# Antibody Fv substitutions against a Neisseriaceae dioxygenase

The target is a dioxygenase from Neisseriaceae, or possibly one domain of it: MQHITELIRSETPAAVRETLEFMLYECSLDQAPDAADVGQWRGILTQRGGKFLPLAQICSDWLAEEGA

The starting Fv, with each chain numbered sequentially: VH: QVQLVESGGGVVRPGRSLRLSCAASGFTFSSYDMNWVRQAPGKGLEWVAYINNGGSQKYYRDSVKGRFTISRDDSKNTLYLQMNSLRTEDTAVYYCAREDLEERGGVLQTVGMPVWGLGTTVTVSS VL: DIVMTQSPLSLSVTPGEPASISCRSSQSSVFSDGSRYLDWYLQKPGHSPQLLIYLLSSRASGVPDRFSGSGSGTEYTLKISRVEAEDVGVYYCMQIDVDSNTFGQGTKLEIK

Computed backbone of the complex, before any changes:
């Protein structure tokens, strides 16, 4: 998960979106992130700002469903 | 009073360059993302370019990539659009627009563009 | 790239009657929530555009509550519950993507 977190920190908005869609909705359960990982990604994307803010919202929406 | 004032428009021949300026006042310019939006005579709105606060993120509509450059000078409260290799289809009124953020549920979200200038006219004709 | 298609392109409305304007995206939403990053703008004759609705359904400051936005997936609607003379102009939807923004072609609203 640390490798994915570094990609979230450094990739373009398009690459980050693709990474989030795969990790949150497509990868196998043994590779899936937990709420702590996704919360960290949300924080990173919020700090990056600009076009990363809608991507932070993807994380927020996933976390809201996870906590339901 | 929050205000955006565009300048630098004019009449030029195809292949020439122009630089548009957008002077901001009444708010902390450096804290806001900014956009250029254009409107050809009798046509609809067309997004041209975006720059985030700080200037590290810049994005363009495909038809202007490689020809136009958005930039900002936060010390002068000014947004710029450098337009090179101008074409007749670039003829338009060019608006600058401030993009706002809103905190919602602990997350910052874009509010779109609530603040617009009056526009500056660019005419590209042979 | 995304194409935003508005319908109708023009409408005439009797004052006091409702109006509805549709906007369709050529692709499903770039974001998993489907429809959250859609704005509506009004350009009155001779004026700069003004924001009406952001985040699909949130009214901008000073916008009357007779304006409402809705939608999901690729289909979006702006409704005006009772059209007034001051509502004349051209309405645009705009979808926010990860590295671009796209306006619809506009819908002209006139009073009968």
């Amino acid at each position: 998960m640390q490798h994915i977190t570094e990609l979230i920190r450094s990739e373009t908005p398009a690459a980050v979106r693709e990474t989030l869609e795969f990790m949150l909705y497509e990868c196998s359960l043994d590779q899936a992130p937990d709420a702590a990982d996704v919360g960290q990604w949300r924080g990173i994307l919020t700090q990056r700002g600009g076009k990363f803010l809608p991507l932070a919202q993807i994380c927020s929406d996933w976390l809201a469903e996870e906590g339901a | 009073q929050v205000q955006l004032v565009e300048s630098g428009g004019g009449v030029v021949r195809p292949g020439r360059s122009l630089r548009l300026s957008c002077a901001a006042s009444g708010f902390t310019f450096s804290s806001y993302d900014m956009n250029w939006v254009r409107q050809a005579p009798g046509k609809g709105l067309e997004w041209v370019a975006y720059i985030n606060n700080g200037g590290s993120q810049k994005y363009y509509r495909d038809s202007v990539k490689g020809r136009f450059t958005i930039s900002r000078d936060d010390s002068k409260n000014t947004l710029y659009l450098q337009m090179n290799s101008l074409r007749t289809e670039d003829t338009a009124v060019y608006y600058c627009a401030r993009e706002d953020l809103e905190e919602r549920g602990g997350v910052l979200q874009t509010v779109g563009m609530p603040v617009w200038g009056l526009g500056t006219t660019v005419t590209v004709s042979s | 790239d995304i194409v935003m298609t508005q319908s109708p392109l023009s409408l005439s409305v009797t004052p006091g009657e409702p109006a509805s304007i549709s906007c369709r995206s050529s692709q499903s939403s770039v974001f998993s929530d489907g429809s959250r990053y859609l704005d509506w703008y009004l350009q009155k004759p001779g004026h700069s555009p003004q924001l009406l609705i952001y985040l699909l359904s949130s009214r901008a400051s000073g916008v009357p509550d007779r304006f409402s936005g809705s939608g999901s997936g690729t289909e979006y609607t702006l409704k005006i519950s009772r059209v007034e003379a001051e509502d004349v102009g051209v309405y645009y939807c705009m979808q926010i993507d990860v590295d671009s923004n796209t306006f619809g072609q506009g819908t002209k609203l006139e009073i009968k």

All structures and outcomes here are computed predictions, and none has been measured in an experiment.

## Heavy CDR2 and light CDR1

Round 1. What does heavy Y59H do to the strength of the complex?

Prediction: It is expected to weaken it. The substitution trades a tyrosine in heavy CDR2 for a smaller, more polar ring. Neither the starting design nor the variant can be placed reliably on the target, so contacts cannot explain the loss. The starting design remains the baseline, the design on which the next substitution is made.

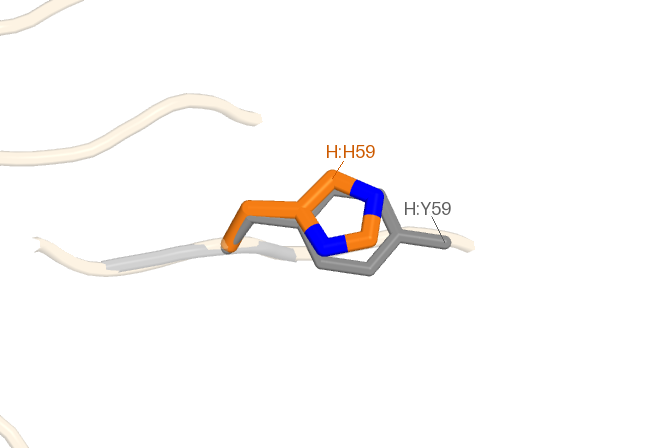
Heavy Y59H has no target residue near enough to draw; in the close-ups, old side chains are gray, new ones orange and target residues blue. The close-ups each come from a single predicted structure, whose polar contacts are dashed; some don't hold up in repeat predictions, and the text doesn't count them.

Round 2. What happens to binding when the binder carries light F31W?

Prediction: Binding probably deteriorates. Tryptophan puts a bulkier aromatic group into light CDR1. The binding geometry is uncertain both before and after, which leaves the cause open. Light Phe31 stays.

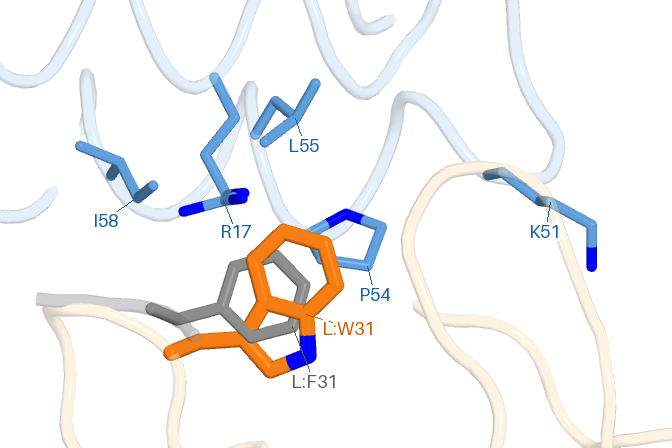
Light F31W is shown with target Arg17, Lys51, Pro54, Leu55 and Ile58.

## The CDR3 loops

Round 3. What is the likely effect of heavy V107Q?

Prediction: Likely a gain in binding. With valine at this heavy CDR3 position, the Fv has no well-defined placement. With glutamine it has one, in which heavy Gln107 hydrogen-bonds to target Thr46 and Ser60 and rests against target Ala56. The longer side chain and its amide plausibly suit these hydroxyl-bearing residues, to which valine's side chain cannot hydrogen-bond. This variant becomes the baseline.

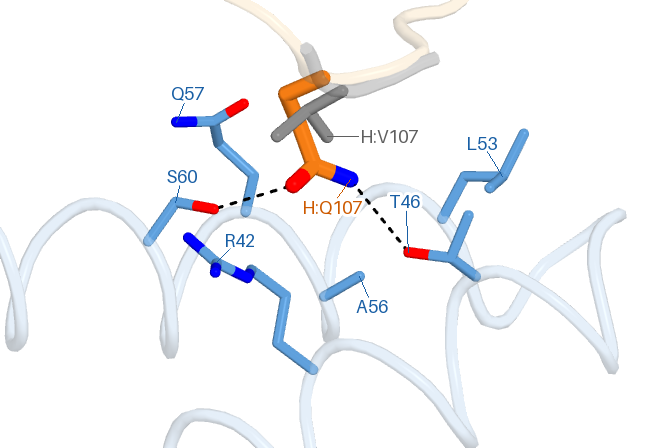
Heavy V107Q is shown with target Arg42, Thr46, Leu53, Ala56, Gln57 and Ser60.

Round 4. Should heavy Q109R be a priority when choosing which binders to make?

Prediction: No; predicted binding falls sharply. In the baseline, heavy Gln109 of CDR3 hydrogen-bonds to target Gln57. With arginine, the complex no longer has a reliable arrangement, perhaps because the site cannot accommodate the extra length or positive charge. Glutamine is retained.

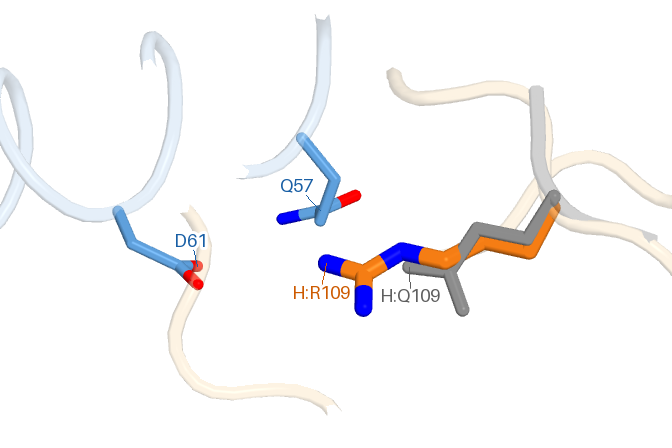
Heavy Q109R is shown with target Gln57 and Asp61.

Round 5. Plainly put, does heavy Q107I help or harm binding?

Prediction: It is expected to harm it. Isoleucine gives up the hydrogen bonds to target Thr46 and Ser60 and the contact with Ala56, and only grazes target Gln57 and Ser60. A branched hydrocarbon seems a poor match for this polar patch. The baseline keeps heavy Gln107.

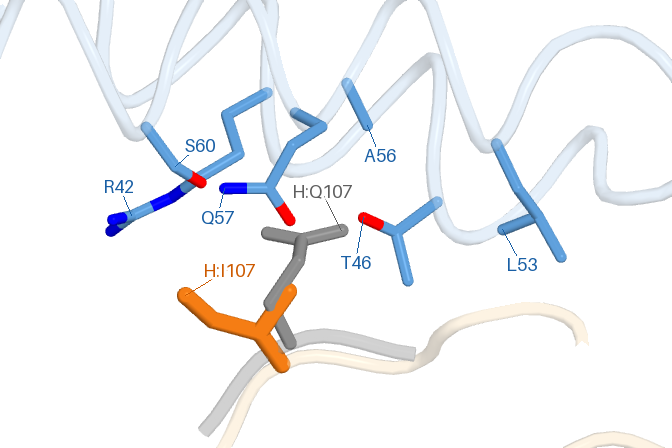
Heavy Q107I appears among target residues including Thr46, Ala56, Gln57 and Ser60.

Round 6. Is the light S100G variant a stronger binder than the baseline, or a weaker one?

Prediction: A much weaker one, as modelled. Light Ser100 in CDR3 only brushes target Lys51, yet the glycine variant has no dependable placement. So faint a contact does not explain so large a loss, though added loop flexibility is one possibility. Serine stays.

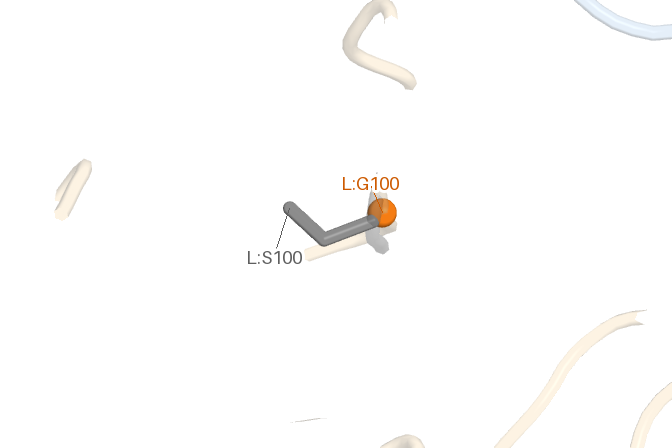
Light S100G is shown with no target residue close enough to draw.

Round 7. What does heavy Q109S do to the strength of the complex?

Prediction: Nothing notable is expected. The shorter serine loses the hydrogen bond to target Gln57 and hardly reaches that residue. Heavy Gln107 also loses its bond to target Thr46, so neither bond appears essential here. Set beside round 4, this suggests that heavy position 109 tolerates a small neutral residue far better than a long charged one. The baseline is unchanged.

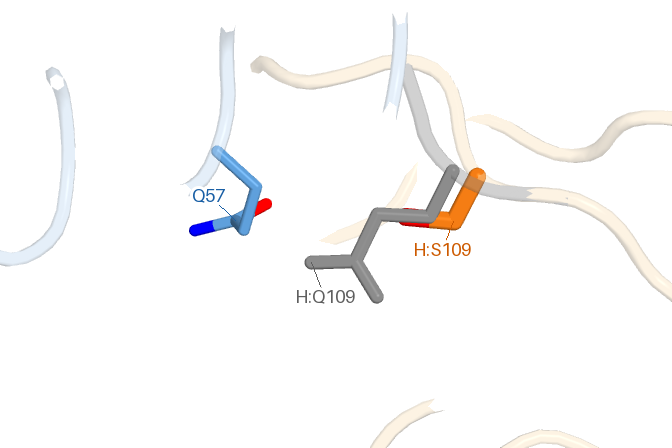
Heavy Q109S is shown beside target Gln57.

## The CDR1 loops and light CDR3

Round 8. What happens to binding when the binder carries heavy D33G + light V30L?

Prediction: Binding probably deteriorates severely. In the baseline's CDR1 loops, heavy Asp33 makes marginal contact with target Gly50, while light Val30 lies against target Arg17 and forms a backbone hydrogen bond with it. The variant cannot be positioned with confidence. Glycine might loosen one loop or leucine might crowd the other, but their effects cannot be separated. Neither is kept.

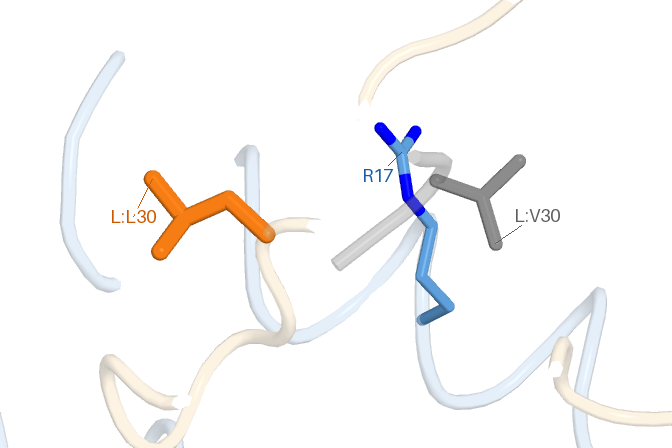
Light V30L is shown beside target Arg17.

Round 9. What is the likely effect of light F31M?

Prediction: Likely no real change. Light Phe31 covers a hydrophobic patch of target Pro54, Leu55 and Ile58, of which methionine retains only Ile58. Elsewhere, light Asp97 gains a salt bridge with target Arg17, and light Asp33 no longer sits close to the similarly charged target Asp61. These electrostatic changes may offset the reduced packing. The baseline keeps phenylalanine.

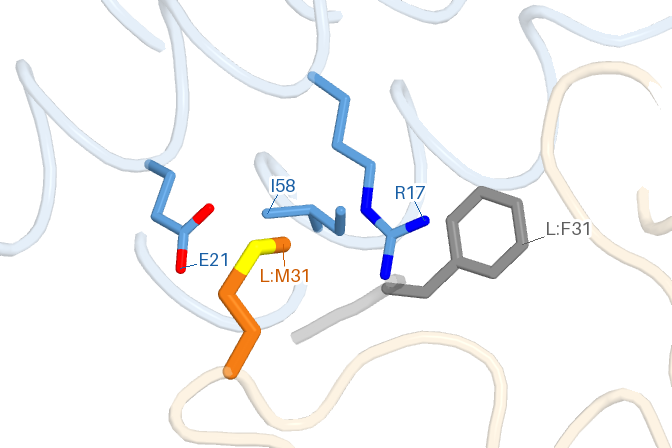
Light F31M is shown with target Arg17, Glu21 and Ile58.

Round 10. Does light Y37N + light D97I deserve priority among the binders to make?

Prediction: No; computed binding drops steeply. In the baseline, light Tyr37 of CDR1 leans on target Pro54, and light Asp97 of CDR3 just reaches target Lys51. Removing the aromatic ring and replacing the acid with a hydrocarbon leaves no trustworthy binding geometry. Either substitution could be responsible, and both are dropped.

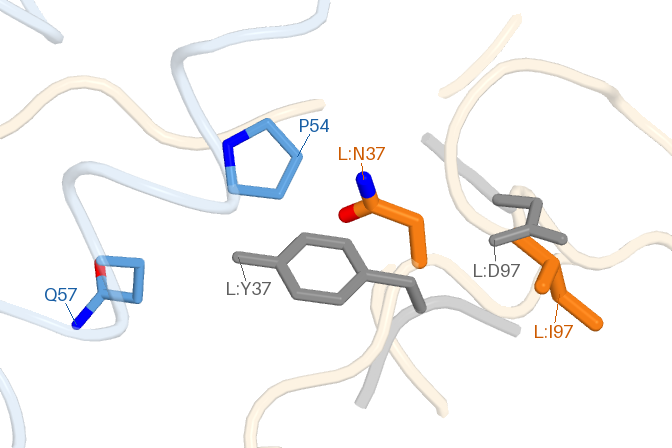
Light Y37N + light D97I is shown with target Pro54 and Gln57.

Round 11. Does light F31I + light V98E help or harm binding?

Prediction: It is expected to harm it greatly. Both original residues meet nonpolar surface: light Phe31 at target Pro54, Leu55 and Ile58, and light Val98 of CDR3 at target Pro13 and Ala14. The variant has no settled placement. Burying a glutamate could be costly, and isoleucine may cover less than the ring does, but neither is tested alone. The baseline stands.

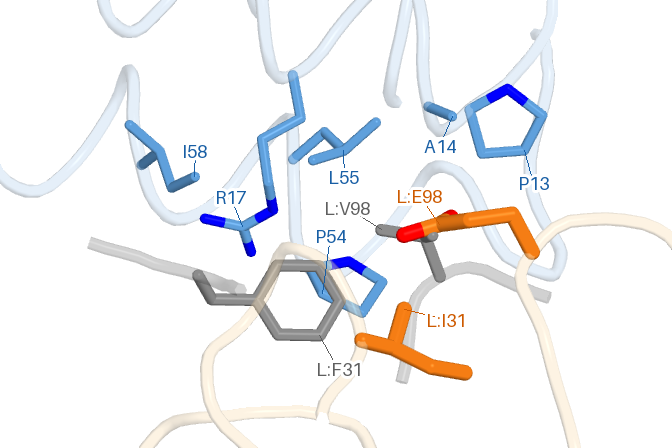
Light F31I + light V98E is shown with target Pro13, Ala14, Arg17, Pro54, Leu55 and Ile58.

Round 12. Which better describes the light D33S variant: a stronger binder than the baseline, or a weaker one?

Prediction: A stronger binder, as modelled. Light Asp33 in CDR1 holds a negative charge close to target Asp61. Serine is neutral and makes no consistent target contact in this variant, so the gain probably comes from relieving repulsion. A substitution can apparently help without adding a contact. Light D33S joins heavy V107Q in the baseline.

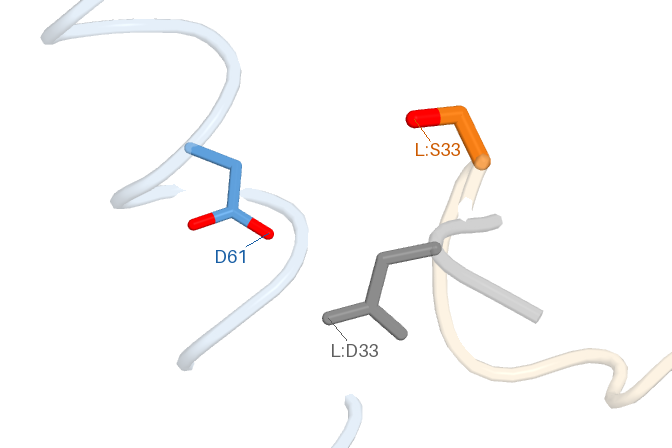
Light D33S is shown beside target Asp61.

Round 13. What does light Y37L do to the strength of the complex?

Prediction: It probably weakens it. Leucine still meets target Pro54, and new packing appears between heavy Gln107 and target Arg42 and between light Val30 and target Glu21. The contacts therefore do not account for the loss, although a flat aromatic face may fit proline better than a branched side chain does. Light Tyr37 stays.

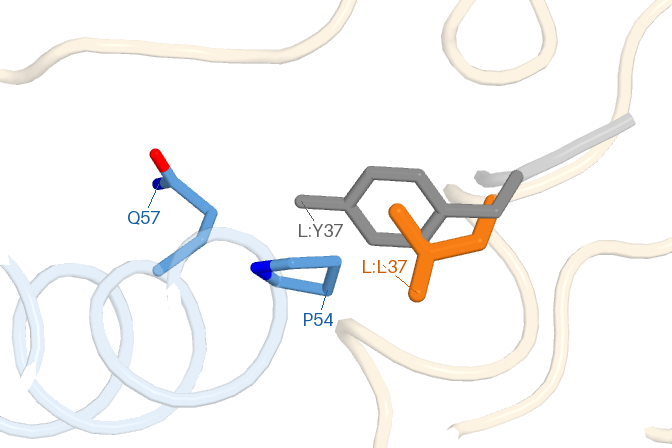
Light Y37L is shown with target Pro54 and Gln57.

## Around target Lys51, Pro54 and Ser60

Round 14. What happens to binding when the binder carries heavy Q57I?

Prediction: Binding probably deteriorates a great deal. Heavy Gln57 in CDR2 hydrogen-bonds to the backbone of target Arg48, Gly49 and Lys51, where a helix runs into a loop, and nestles against target Phe52. Isoleucine has no side-chain donor or acceptor, which may be why the variant lacks a reliable placement. Glutamine is retained.

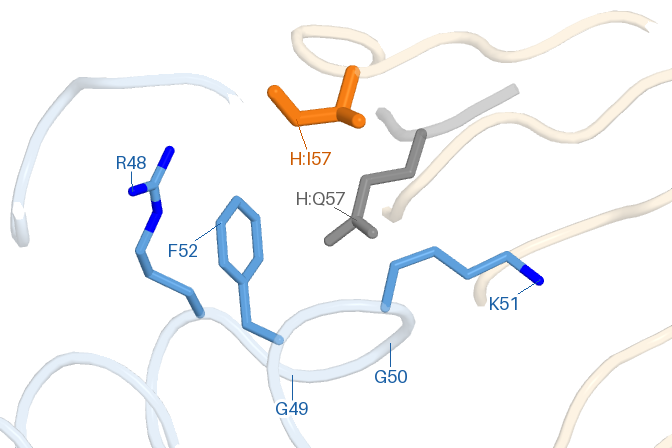
Heavy Q57I is shown with target Arg48, Gly49, Gly50, Lys51 and Phe52.

Round 15. What is the likely effect of heavy Q107V?

Prediction: Likely a loss in binding. Returning to valine replaces the hydrogen bonds to target Thr46 and Ser60 with glancing contacts at target Gln57 and Ser60. Light Asp97 also loses a backbone hydrogen bond to target Lys51. Together with rounds 3 and 5, this points to a preference for glutamine's reach and polarity, and heavy Gln107 stays.

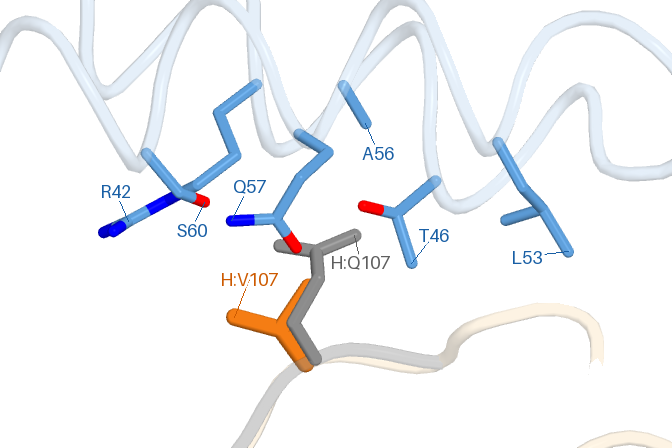
Heavy Q107V appears among target residues including Thr46, Ala56, Gln57 and Ser60.

Round 16. Should light N101W be a priority when choosing which binders to make?

Prediction: No; expected binding falls a long way. Light Asn101 in CDR3 hydrogen-bonds to target Lys51, and with tryptophan the arrangement of the complex becomes uncertain. The large indole lacks asparagine's acceptor oxygen and may also crowd the site. The baseline keeps asparagine.

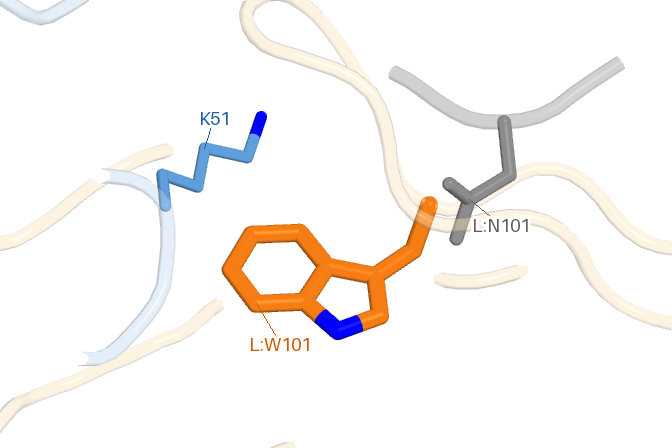
Light N101W is shown beside target Lys51.

Round 17. In plain terms, does heavy Y59H + light Y37R help or harm binding?

Prediction: It probably does substantial harm. Heavy Tyr59 lies against target Pro13 and Lys51, whereas histidine keeps only Pro13. Light Arg37 still meets target Pro54, as tyrosine does, but the backbone hydrogen bond between light Asp97 and target Lys51 disappears. A looser hold on that lysine may contribute. Rounds 1 and 13 suggest that both tyrosines are useful, so neither substitution takes sole blame, and neither is kept.

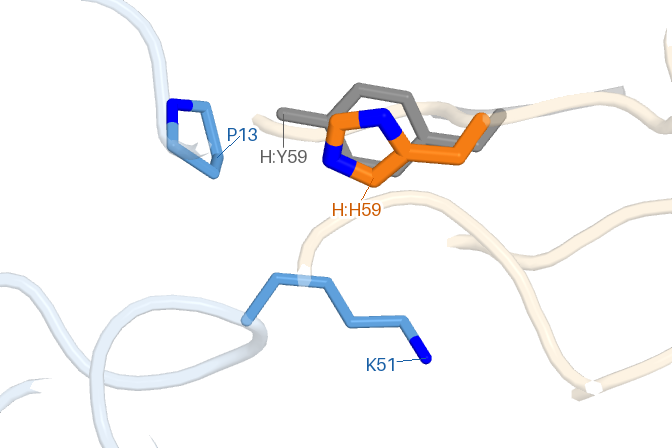
Heavy Y59H is shown with target Pro13 and Lys51.

## Light CDR1 and the target helices

Round 18. Is the light V30R + light G34L variant a stronger binder than the baseline, or a weaker one?

Prediction: A stronger binder, as computed. Light Val30 rests on target Arg17, whereas arginine lies against target Glu26 and forms a salt bridge with it. Light Gly34 has no lasting target contact, whereas leucine fits against target Arg17, Pro54 and Ile58. The charge pairing and added packing seem to outweigh the loss of light Asp97's backbone hydrogen bond to target Lys51, though each substitution's share is unknown. Both are carried forward.

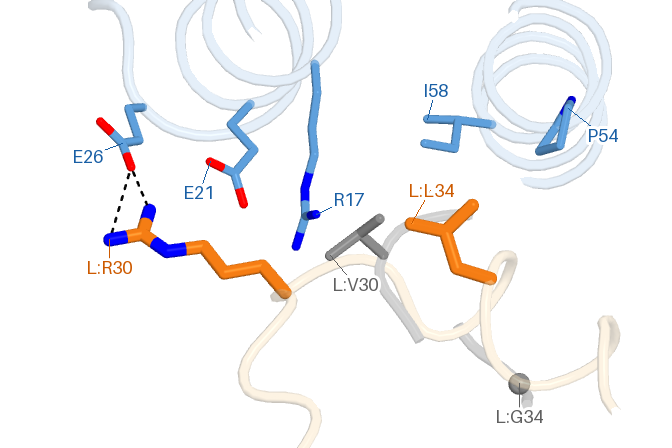
Light V30R + light G34L is shown with target Arg17, Glu21, Glu26, Pro54 and Ile58.

## The whole interface

The best design overall carries heavy V107Q + light V30R + light D33S + light G34L: VH: QVQLVESGGGVVRPGRSLRLSCAASGFTFSSYDMNWVRQAPGKGLEWVAYINNGGSQKYYRDSVKGRFTISRDDSKNTLYLQMNSLRTEDTAVYYCAREDLEERGGQLQTVGMPVWGLGTTVTVSS VL: DIVMTQSPLSLSVTPGEPASISCRSSQSSRFSSLSRYLDWYLQKPGHSPQLLIYLLSSRASGVPDRFSGSGSGTEYTLKISRVEAEDVGVYYCMQIDVDSNTFGQGTKLEIK

It is predicted to bind far better than the starting design, and its interface is modelled with moderate confidence.

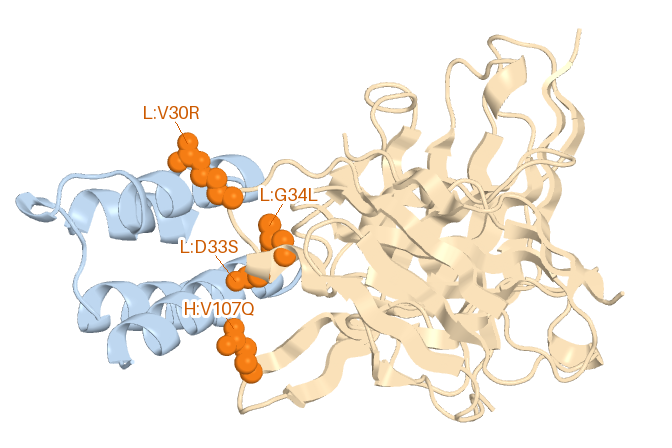
The whole final complex is shown with the target pale blue, the binder pale orange and the side chains that differ from the start as orange spheres.

At the target's polar sites, the predictions favor neutral amides. Heavy Gln57 bonds to the target backbone around Gly49, heavy Gln107 to target Ser60, and light Asn101 to target Lys51. Heavy position 109, facing target Gln57, accepts either glutamine or serine.

At the nonpolar sites, they favor aromatic or aliphatic cover: heavy Tyr59 and light Val98 around target Pro13, and light Tyr37 and Leu34 on target Pro54. Light Phe31 ends up against target Arg17, Leu20, Glu21, Tyr25 and Ile58, and methionine serves about as well on an earlier baseline. Heavy Tyr50 meets target Lys51, and heavy Leu101 and Leu108 meet target Leu53, but no round tests these positions.

Near the target's charges, they favor complementary or neutral partners. In the best design, light Arg30 pairs with target Glu26, light Asp97 with target Arg17, and light Arg36 with target Asp61, to which light Ser33 now hydrogen-bonds.

The predictions argue against an acid at light 33, branched hydrophobic residues at heavy 57 or 107, arginine at heavy 109, glycine at light 100, tryptophan at light 31 or 101, and giving up the tyrosines at heavy 59 and light 37.